A tryptophan, carrying the largest ring system of any amino acid, sat on a beta strand at the site we are going to look at, with a helix and a pair of loops nearby. It belonged to our target, a bacterial VRR-NUC domain-containing protein, and the binder was a nanobody of 113 residues.

Here is the target sequence: MSLEKALEKRLTNEVKKMKGLALKFWCVSFTGFPDRVVLIPLGKIFFIEFKDTGKKLSKRQELVHKLLIKLGFQVWVIDTQELLTGFLNAAKG

And here is the starting nanobody: DVQLQASGGGSVQAGGSLRLSCVASQNLNLFIYLGWYRQVPGSQRERVALIFEGKPKYAGSVEGRFTISRDNAKNSIYLQMNNLKPEDSAVYYCRASDPLIYWGQGTQVTVSS

In silico complex, binder last:
């Protein structure tokens, strides 16, 4: 199992324990958008980009992530189990 | 924008030591993950050492020989590399996350037998 698939599986399971949804997200007409949306009770929304260890974001992804952050959303780029733990901790708080 | 500047690479004989430094343009407390990675041509960049939640972790191949540390006053992350082996030869990259990922430009380490 690839690191990305393992991270996706853990995310889905842990978010479910928080009574949330971790959804694959695909925008037909807008490239570079994060590949997961996490929805947590009380209206919390997070965007997640999974990467294999050491892989870089494309320039398009970087621009879209910056735009989402400017709009006030949290965007997490996760390529390690430690960063996923960091995200899950932030989502609980 | 976050910038990371790596330095301290060089050539050493097997058994020698080097200390890598990485200076961040931002306060290190803004990052939840600090680390060092390395890459040889033709291979993927691999994790060497990290600090997460105040605790260091190491790849098995370097444990006991390398030490990651930080100096918050200097916005700097270090990798002390002792008992260097030829297989440690690589470009070393520092990295930080907040939760975006930022990479340094790399510094070459060459270990000759």
């Amino acid at each position: 199992m690839s690191l990305e698939k393992a991270l996706e599986k853990r995310l889905t399971n842990e978010v479910k324990k928080m009574k949330g949804l971790a959804l694959k997200f695909w925008c037909v007409s807008f490239t570079g958008f994060p590949d997961r949306v996490v929805l947590i009770p009380l209206g919390k929304i997070f965007f997640i980009e999974f990467k294999d260890t050491g892989k870089k974001l494309s320039k398009r992804q970087e621009l879209v992530h910056k735009l989402l952050i400017k709009l006030g959303f949290q965007v997490w780029v996760i390529d390690t189990q430690e960063l996923l733990t960091g995200f899950l901790n932030a989502a609980k708080g | 924008d976050v910038q990371l500047q790596a330095s301290g690479g060089g050539s050493v004989q097997a058994g020698g030591s080097l200390r890598l430094s990485c200076v961040a343009s931002q306060n290190l407390n803004l990052f939840i993950y600090l680390g060092w990675y390395r890459q040889v041509p033709g291979s993927q960049r691999e994790r060497v050492a990290l600090i997460f939640e105040g605790k260091p972790k190491y790849a098995g191949s370097v444990e006991g020989r390398f030490t990651i540390s930080r100096d918050n006053a200097k916005n700097s992350i270090y990798l002390q590399m002792n008992n260097l082996k030829p297989e440690d030869s690589a470009v070393y990259y520092c990295r930080a996350s907040d939760p975006l990922i930022y990479w340094g430009q790399g510094t070459q380490v060459t270990v000759s037998s």

Nothing was measured in an experiment; the structures and the effects on binding were all computed. Numbering simply runs along each chain, with no antibody scheme applied. Each mutant was built on the best design so far and compared with it. We began with a nanobody that the model could not place on the target with any confidence.

The first mutant was F52->L, in the binder's CDR2, and per the model, binding moved downward. Leucine kept the position hydrophobic while giving up the flat aromatic ring. Neither version had a dependable placement on the target, so there were no contacts to explain the drop.

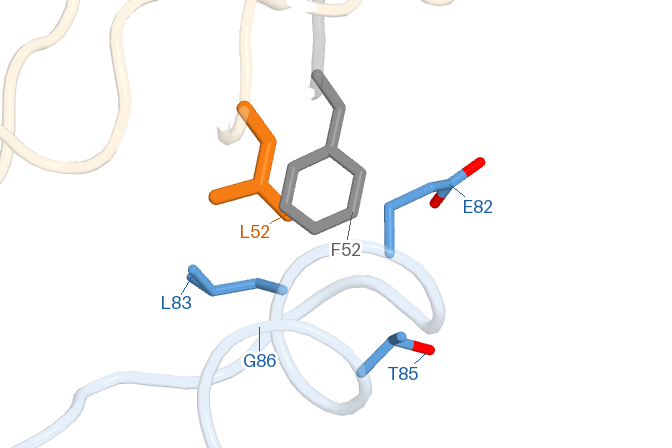
F52->L near target E82, L83, T85 and G86, with the old side chain in gray, the new one in orange and target residues in blue. Each close-up shows one of several predicted models, with close polar atoms joined by dashes; the discussion ignores those that don't recur across predictions.

Where Y33->F was made, in CDR1, the predicted affinity slipped. This mutation removed only a hydroxyl, leaving a ring that could no longer hydrogen bond through its tip. The complex was uncertain before and after, so we could not say whether that hydroxyl had a partner. The starting design stayed on.

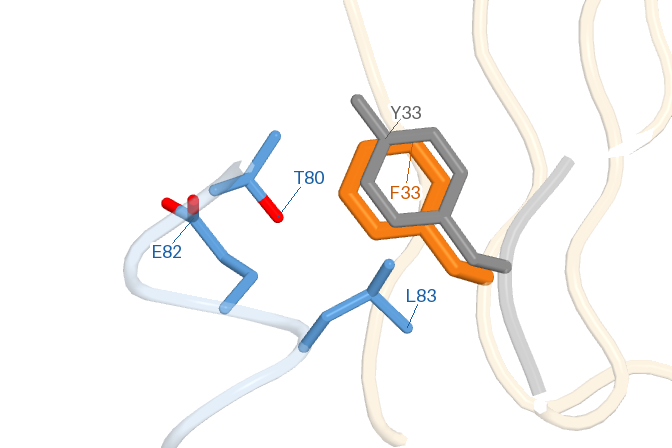
Y33->F with target T80, E82 and L83.

With S97->M and L100->I together in CDR3, the binder was expected to hold the target more loosely. A small polar side chain became long and greasy, and a leucine had its branch moved closer to the backbone. No trustworthy binding mode emerged, and the loss could not be assigned to either mutation.

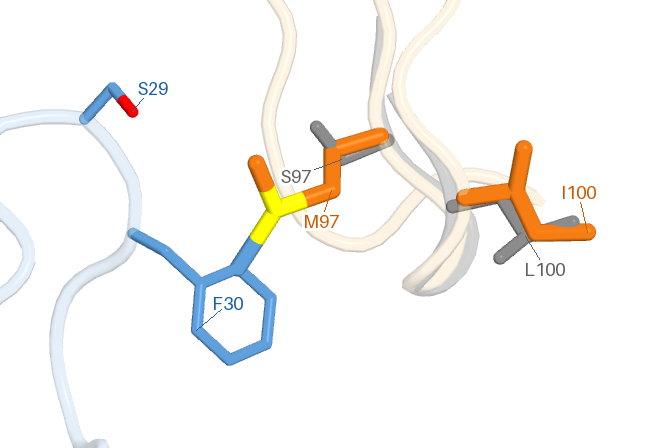
S97->M and L100->I with target S29 and F30, the old binder laid onto the new pose.

D98->G, also in CDR3, produced far tighter predicted binding than the starting design. Now the model could place the nanobody, and G98 lightly brushed the target's W76, that tryptophan on the strand, and L83 on the helix. So faint a contact was unlikely to be the whole story. Aspartate is costly to strip of water beside hydrophobic groups, and glycine allows backbone turns that other residues resist, so either effect may have let the loop settle. This became the best design so far.

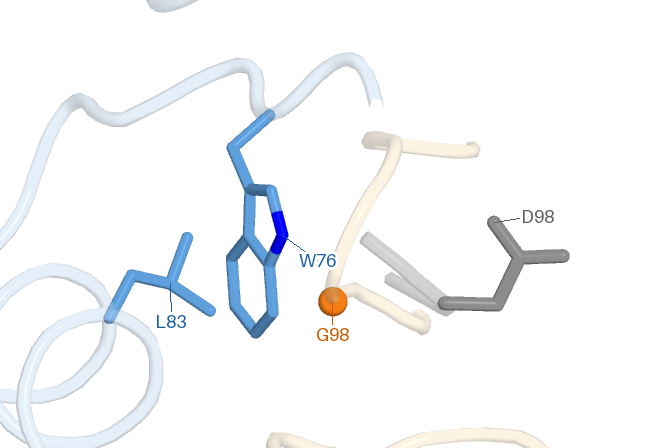
D98->G with target W76 and L83.

After K57->E in CDR2, computed binding moved sharply downward. The binder's K57 had formed a salt bridge with E82 on the target's helix, and the mutant had no reliable pose. Reversing the charge would have put one carboxylate near another, plausibly turning attraction into repulsion.

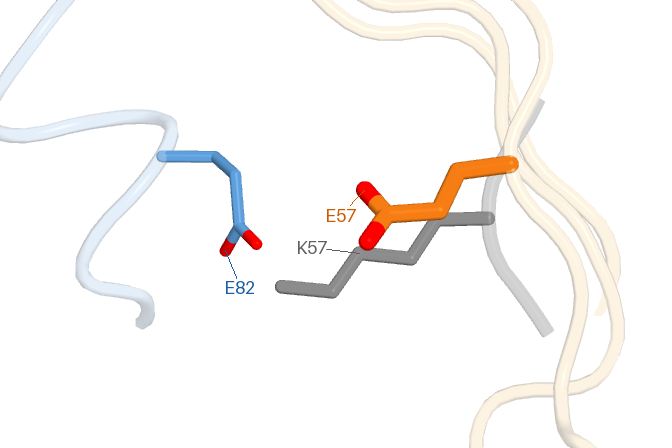
K57->E with target E82.

When P99->W was made in CDR3, the modelled affinity fell steeply. Proline had rested against the target's W76, while its backbone hydrogen bonded to the backbone of V77. With tryptophan, the model lost track of where the binder belonged. Proline stacks well on aromatic rings and stiffens a loop, and a much bulkier, freer residue probably could not keep both the packing and the backbone pairing.

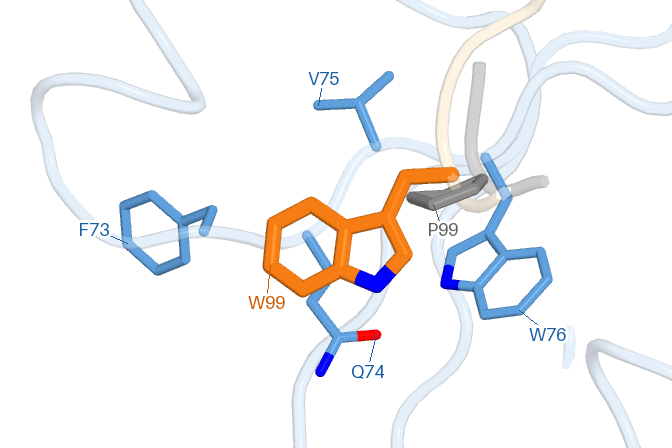
P99->W with target F73, Q74, V75 and W76.

Carrying L30->S and Y33->D in CDR1, the nanobody was predicted to bind more tightly. Position 30 made no lasting contact as either leucine or serine. Y33 had lain against the target's T80, E82 and L83, which D33 only grazed, and the binder's L50 gained packing against E82.

Notice that a contact shrank and the design still improved. Perhaps removing the ring let CDR2 sit closer to the helix, though an aspartate near E82 was hardly an obvious match in charge. Neither mutation was tested alone, so the credit went to the pair, and both joined G98 in the best design so far.

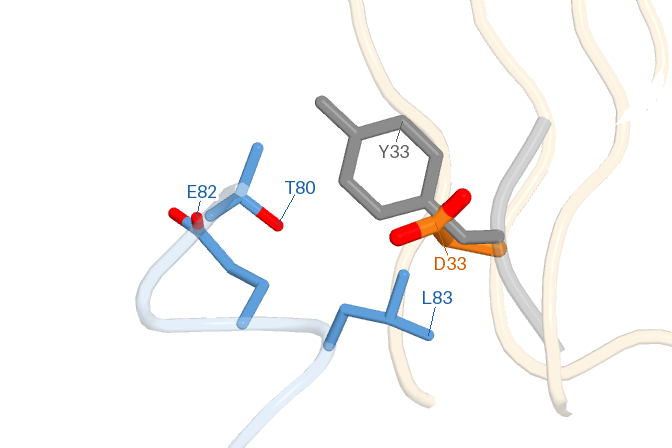
Y33->D with target T80, E82 and L83.

S97->V in CDR3 gave much looser computed binding than that new design. Serine had packed against the target's L83, and with valine there was no longer a credible complex. You might expect a hydrophobic residue to suit a leucine neighbor, but the space may have been too tight for anything larger, or the serine hydroxyl may have helped shape the loop.

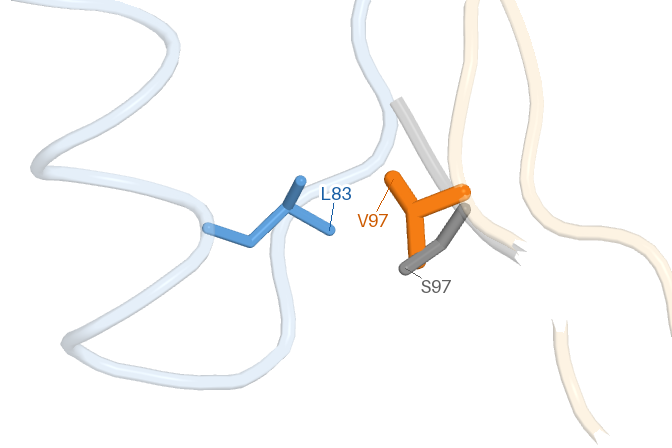
S97->V with target L83, the mutant laid onto the earlier design's pose.

Next came I32->F in CDR1 with L100->I in CDR3, and by the model's estimate binding dropped a long way. I32 had nestled against the target's W76, L83 and G86, and L100 against I69 and V75. The mutant could not be docked with confidence. Both positions stayed hydrophobic, which suggested that shape mattered at one or both, although we could not tell which.

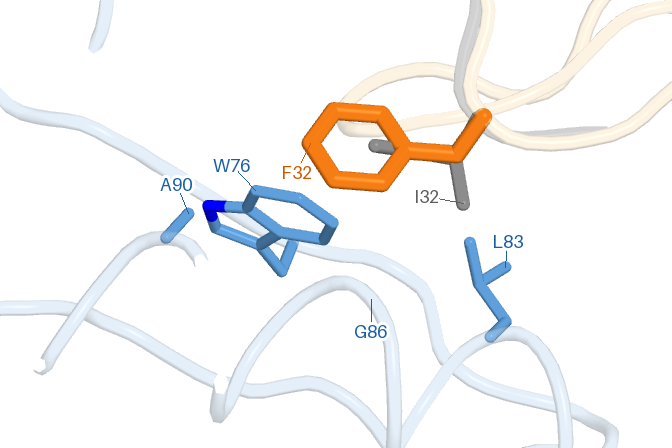
I32->F with target W76, L83, G86 and A90.

Where F52->N in CDR2 was combined with G98->Q in CDR3, predicted affinity declined heavily. F52 had covered E82 and T85 on the target's helix, and G98 had just reached W76 and L83. Afterward the binder's position was unresolved. The pair took away a broad ring and added a side chain where there had been none, and either could have disturbed the fit.

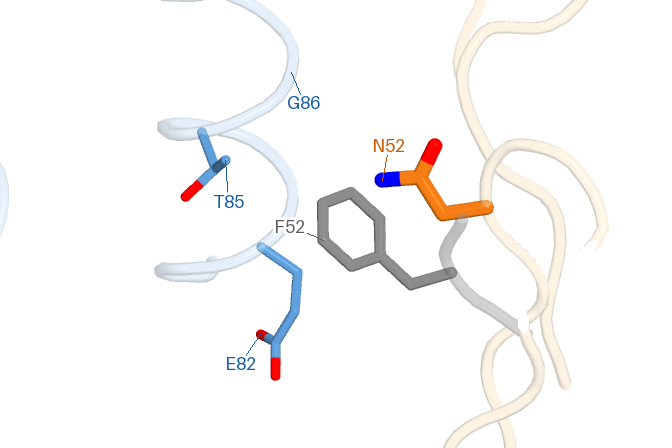
F52->N with target E82, T85 and G86.

Once I101->A was introduced in CDR3, the binder was expected to bind far more loosely. Isoleucine had spanned the target's V77, D79 and L83, reaching from strand to helix, whereas the alanine mutant found no convincing placement. A lone methyl group presumably left that largely hydrophobic space unfilled.

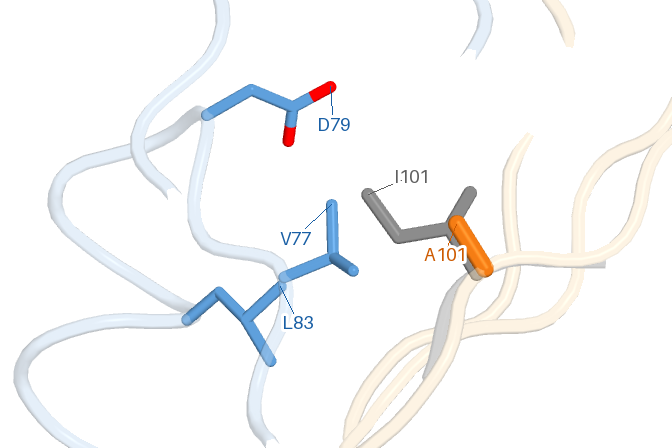
I101->A with target V77, D79 and L83.

F52->N on its own yielded much weaker predicted binding. Here we did have a pose to inspect: the ring's packing on the target's E82 and T85 dwindled to a glancing touch between asparagine and E82. The binder's framework R45 picked up a contact with the target's G54, without making up the difference. So this mutation was damaging even without G98->Q, probably because a small amide could not cover the helix as the ring had.

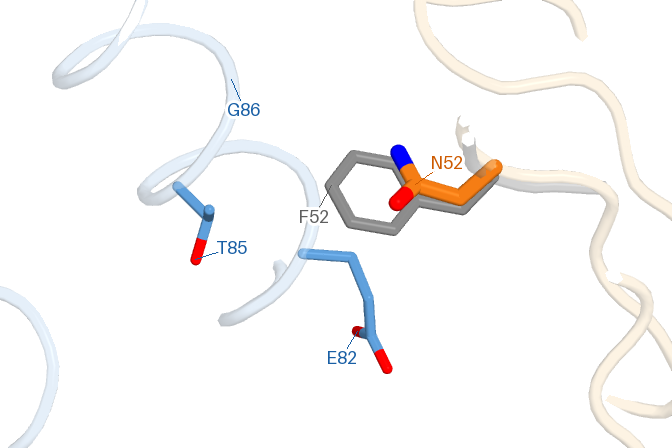
F52->N with target E82, T85 and G86.

Following S97->I, modelled binding went down a great deal. Serine's contact with the target's L83 gave way to a complex too uncertain to read. As with valine, a larger, branched hydrophobic side chain fared poorly, strengthening the inference that this position needed something small, and perhaps polar.

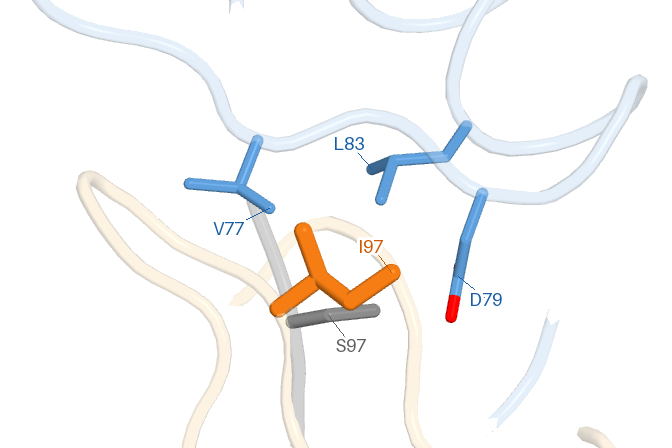
S97->I with target V77, D79 and L83, the mutant laid onto the earlier design's pose.

When F52->A and E53->Y were made side by side in CDR2, computed affinity fell markedly. A52 still met the target's E82 but lost T85. E53 had only skimmed T85 and N89, while Y53 packed against E82 and T85 and hydrogen bonded to the backbone of E82 and G86. The binder's D33 also gained a hydrogen bond to the target's T80.

Those contacts looked attractive, and they did not account for the result. A ring at 53 may have been no substitute for a ring at 52, but the two mutations were not separated.

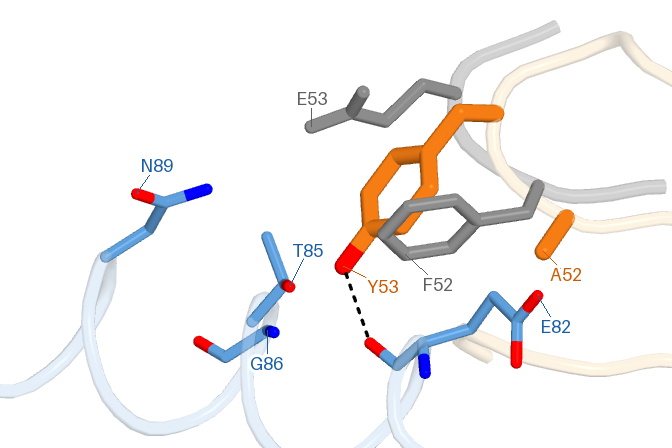
F52->A and E53->Y with target E82, T85, G86 and N89.

With K57->H in place, the nanobody was predicted to bind more loosely. The salt bridge to the target's E82 disappeared, and histidine found no stable partner. It is shorter than lysine and mostly uncharged at neutral pH. The loss was milder than with glutamate, though on a different background, which fit the idea that dropping an attraction costs less than reversing it.

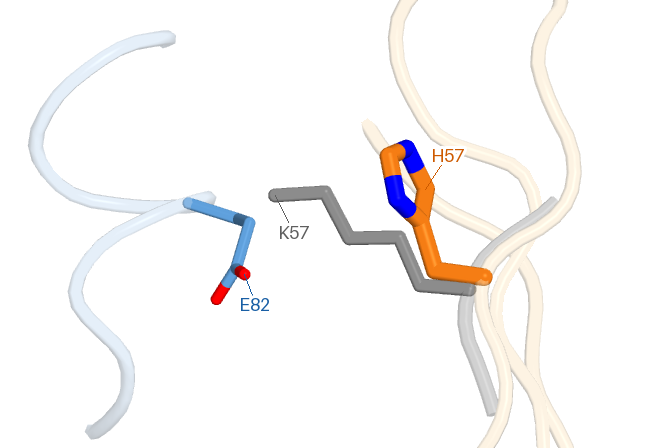
K57->H with target E82.

F52->G together with S97->T resulted in far looser modelled binding. The binder had packed on the target's E82 and T85 through F52 and on L83 through S97, and the mutant had no well-defined pose. Glycine removed the ring entirely and threonine added a methyl group in CDR3. Both echoed earlier losses at these positions, but their shares were unknown.

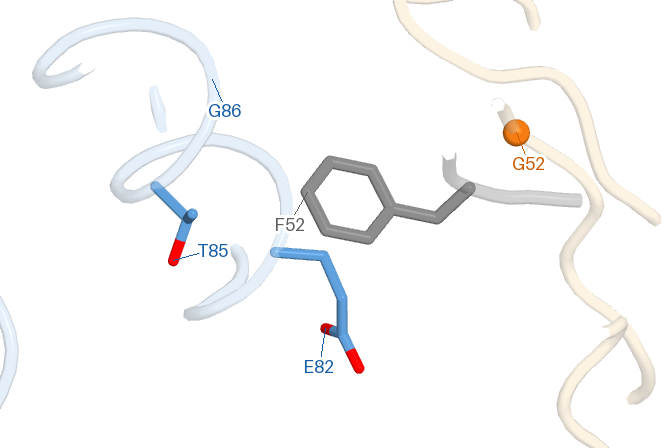
F52->G with target E82, T85 and G86, the mutant laid onto the earlier design's pose.

The best design overall therefore carried D98->G, L30->S and Y33->D. It was predicted to bind far better than the start, with an interface modelled at moderate confidence.

Here is its sequence: DVQLQASGGGSVQAGGSLRLSCVASQNLNSFIDLGWYRQVPGSQRERVALIFEGKPKYAGSVEGRFTISRDNAKNSIYLQMNNLKPEDSAVYYCRASGPLIYWGQGTQVTVSS

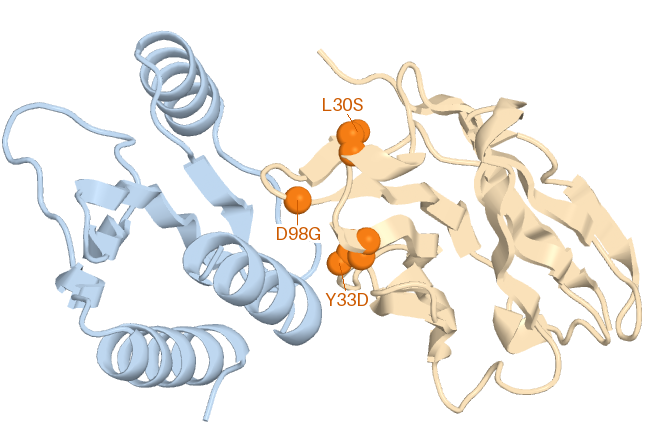
The whole final complex, with the target in pale blue, the binder in pale orange and the side chains that differ from the start as orange spheres.

So what did this target want? The predictions favored a closely fitted hydrophobic surface over its strand and helix. On the binder, that meant P99 against W76 with its backbone paired to V77, L100 against I69 and V75, I101 across V77, D79 and L83, and I32 against W76, L83 and G86. Alongside these they favored a small serine at 97 and glycine at 98, and in CDR1, serine at 30 with aspartate at 33, supported only as a pair.

Around the target's E82, the predictions favored an aromatic ring at binder position 52, with L50 packing nearby, and a long, positively charged side chain at 57. The binder's R47 also bridged to E82 and R95 to D79, while Y37, Q44 and W103 lay against the target's loop at T53, K55 and G54, respectively. These arginines and loop contacts were never probed by mutation, nor was the binder's R45, which sat near the like charge of the target's K56.

What the predictions discouraged was aspartate at 98, larger hydrophobic residues at 97, tryptophan in place of P99, trimming I101, giving up the ring at 52, and removing or reversing the positive charge that faced E82.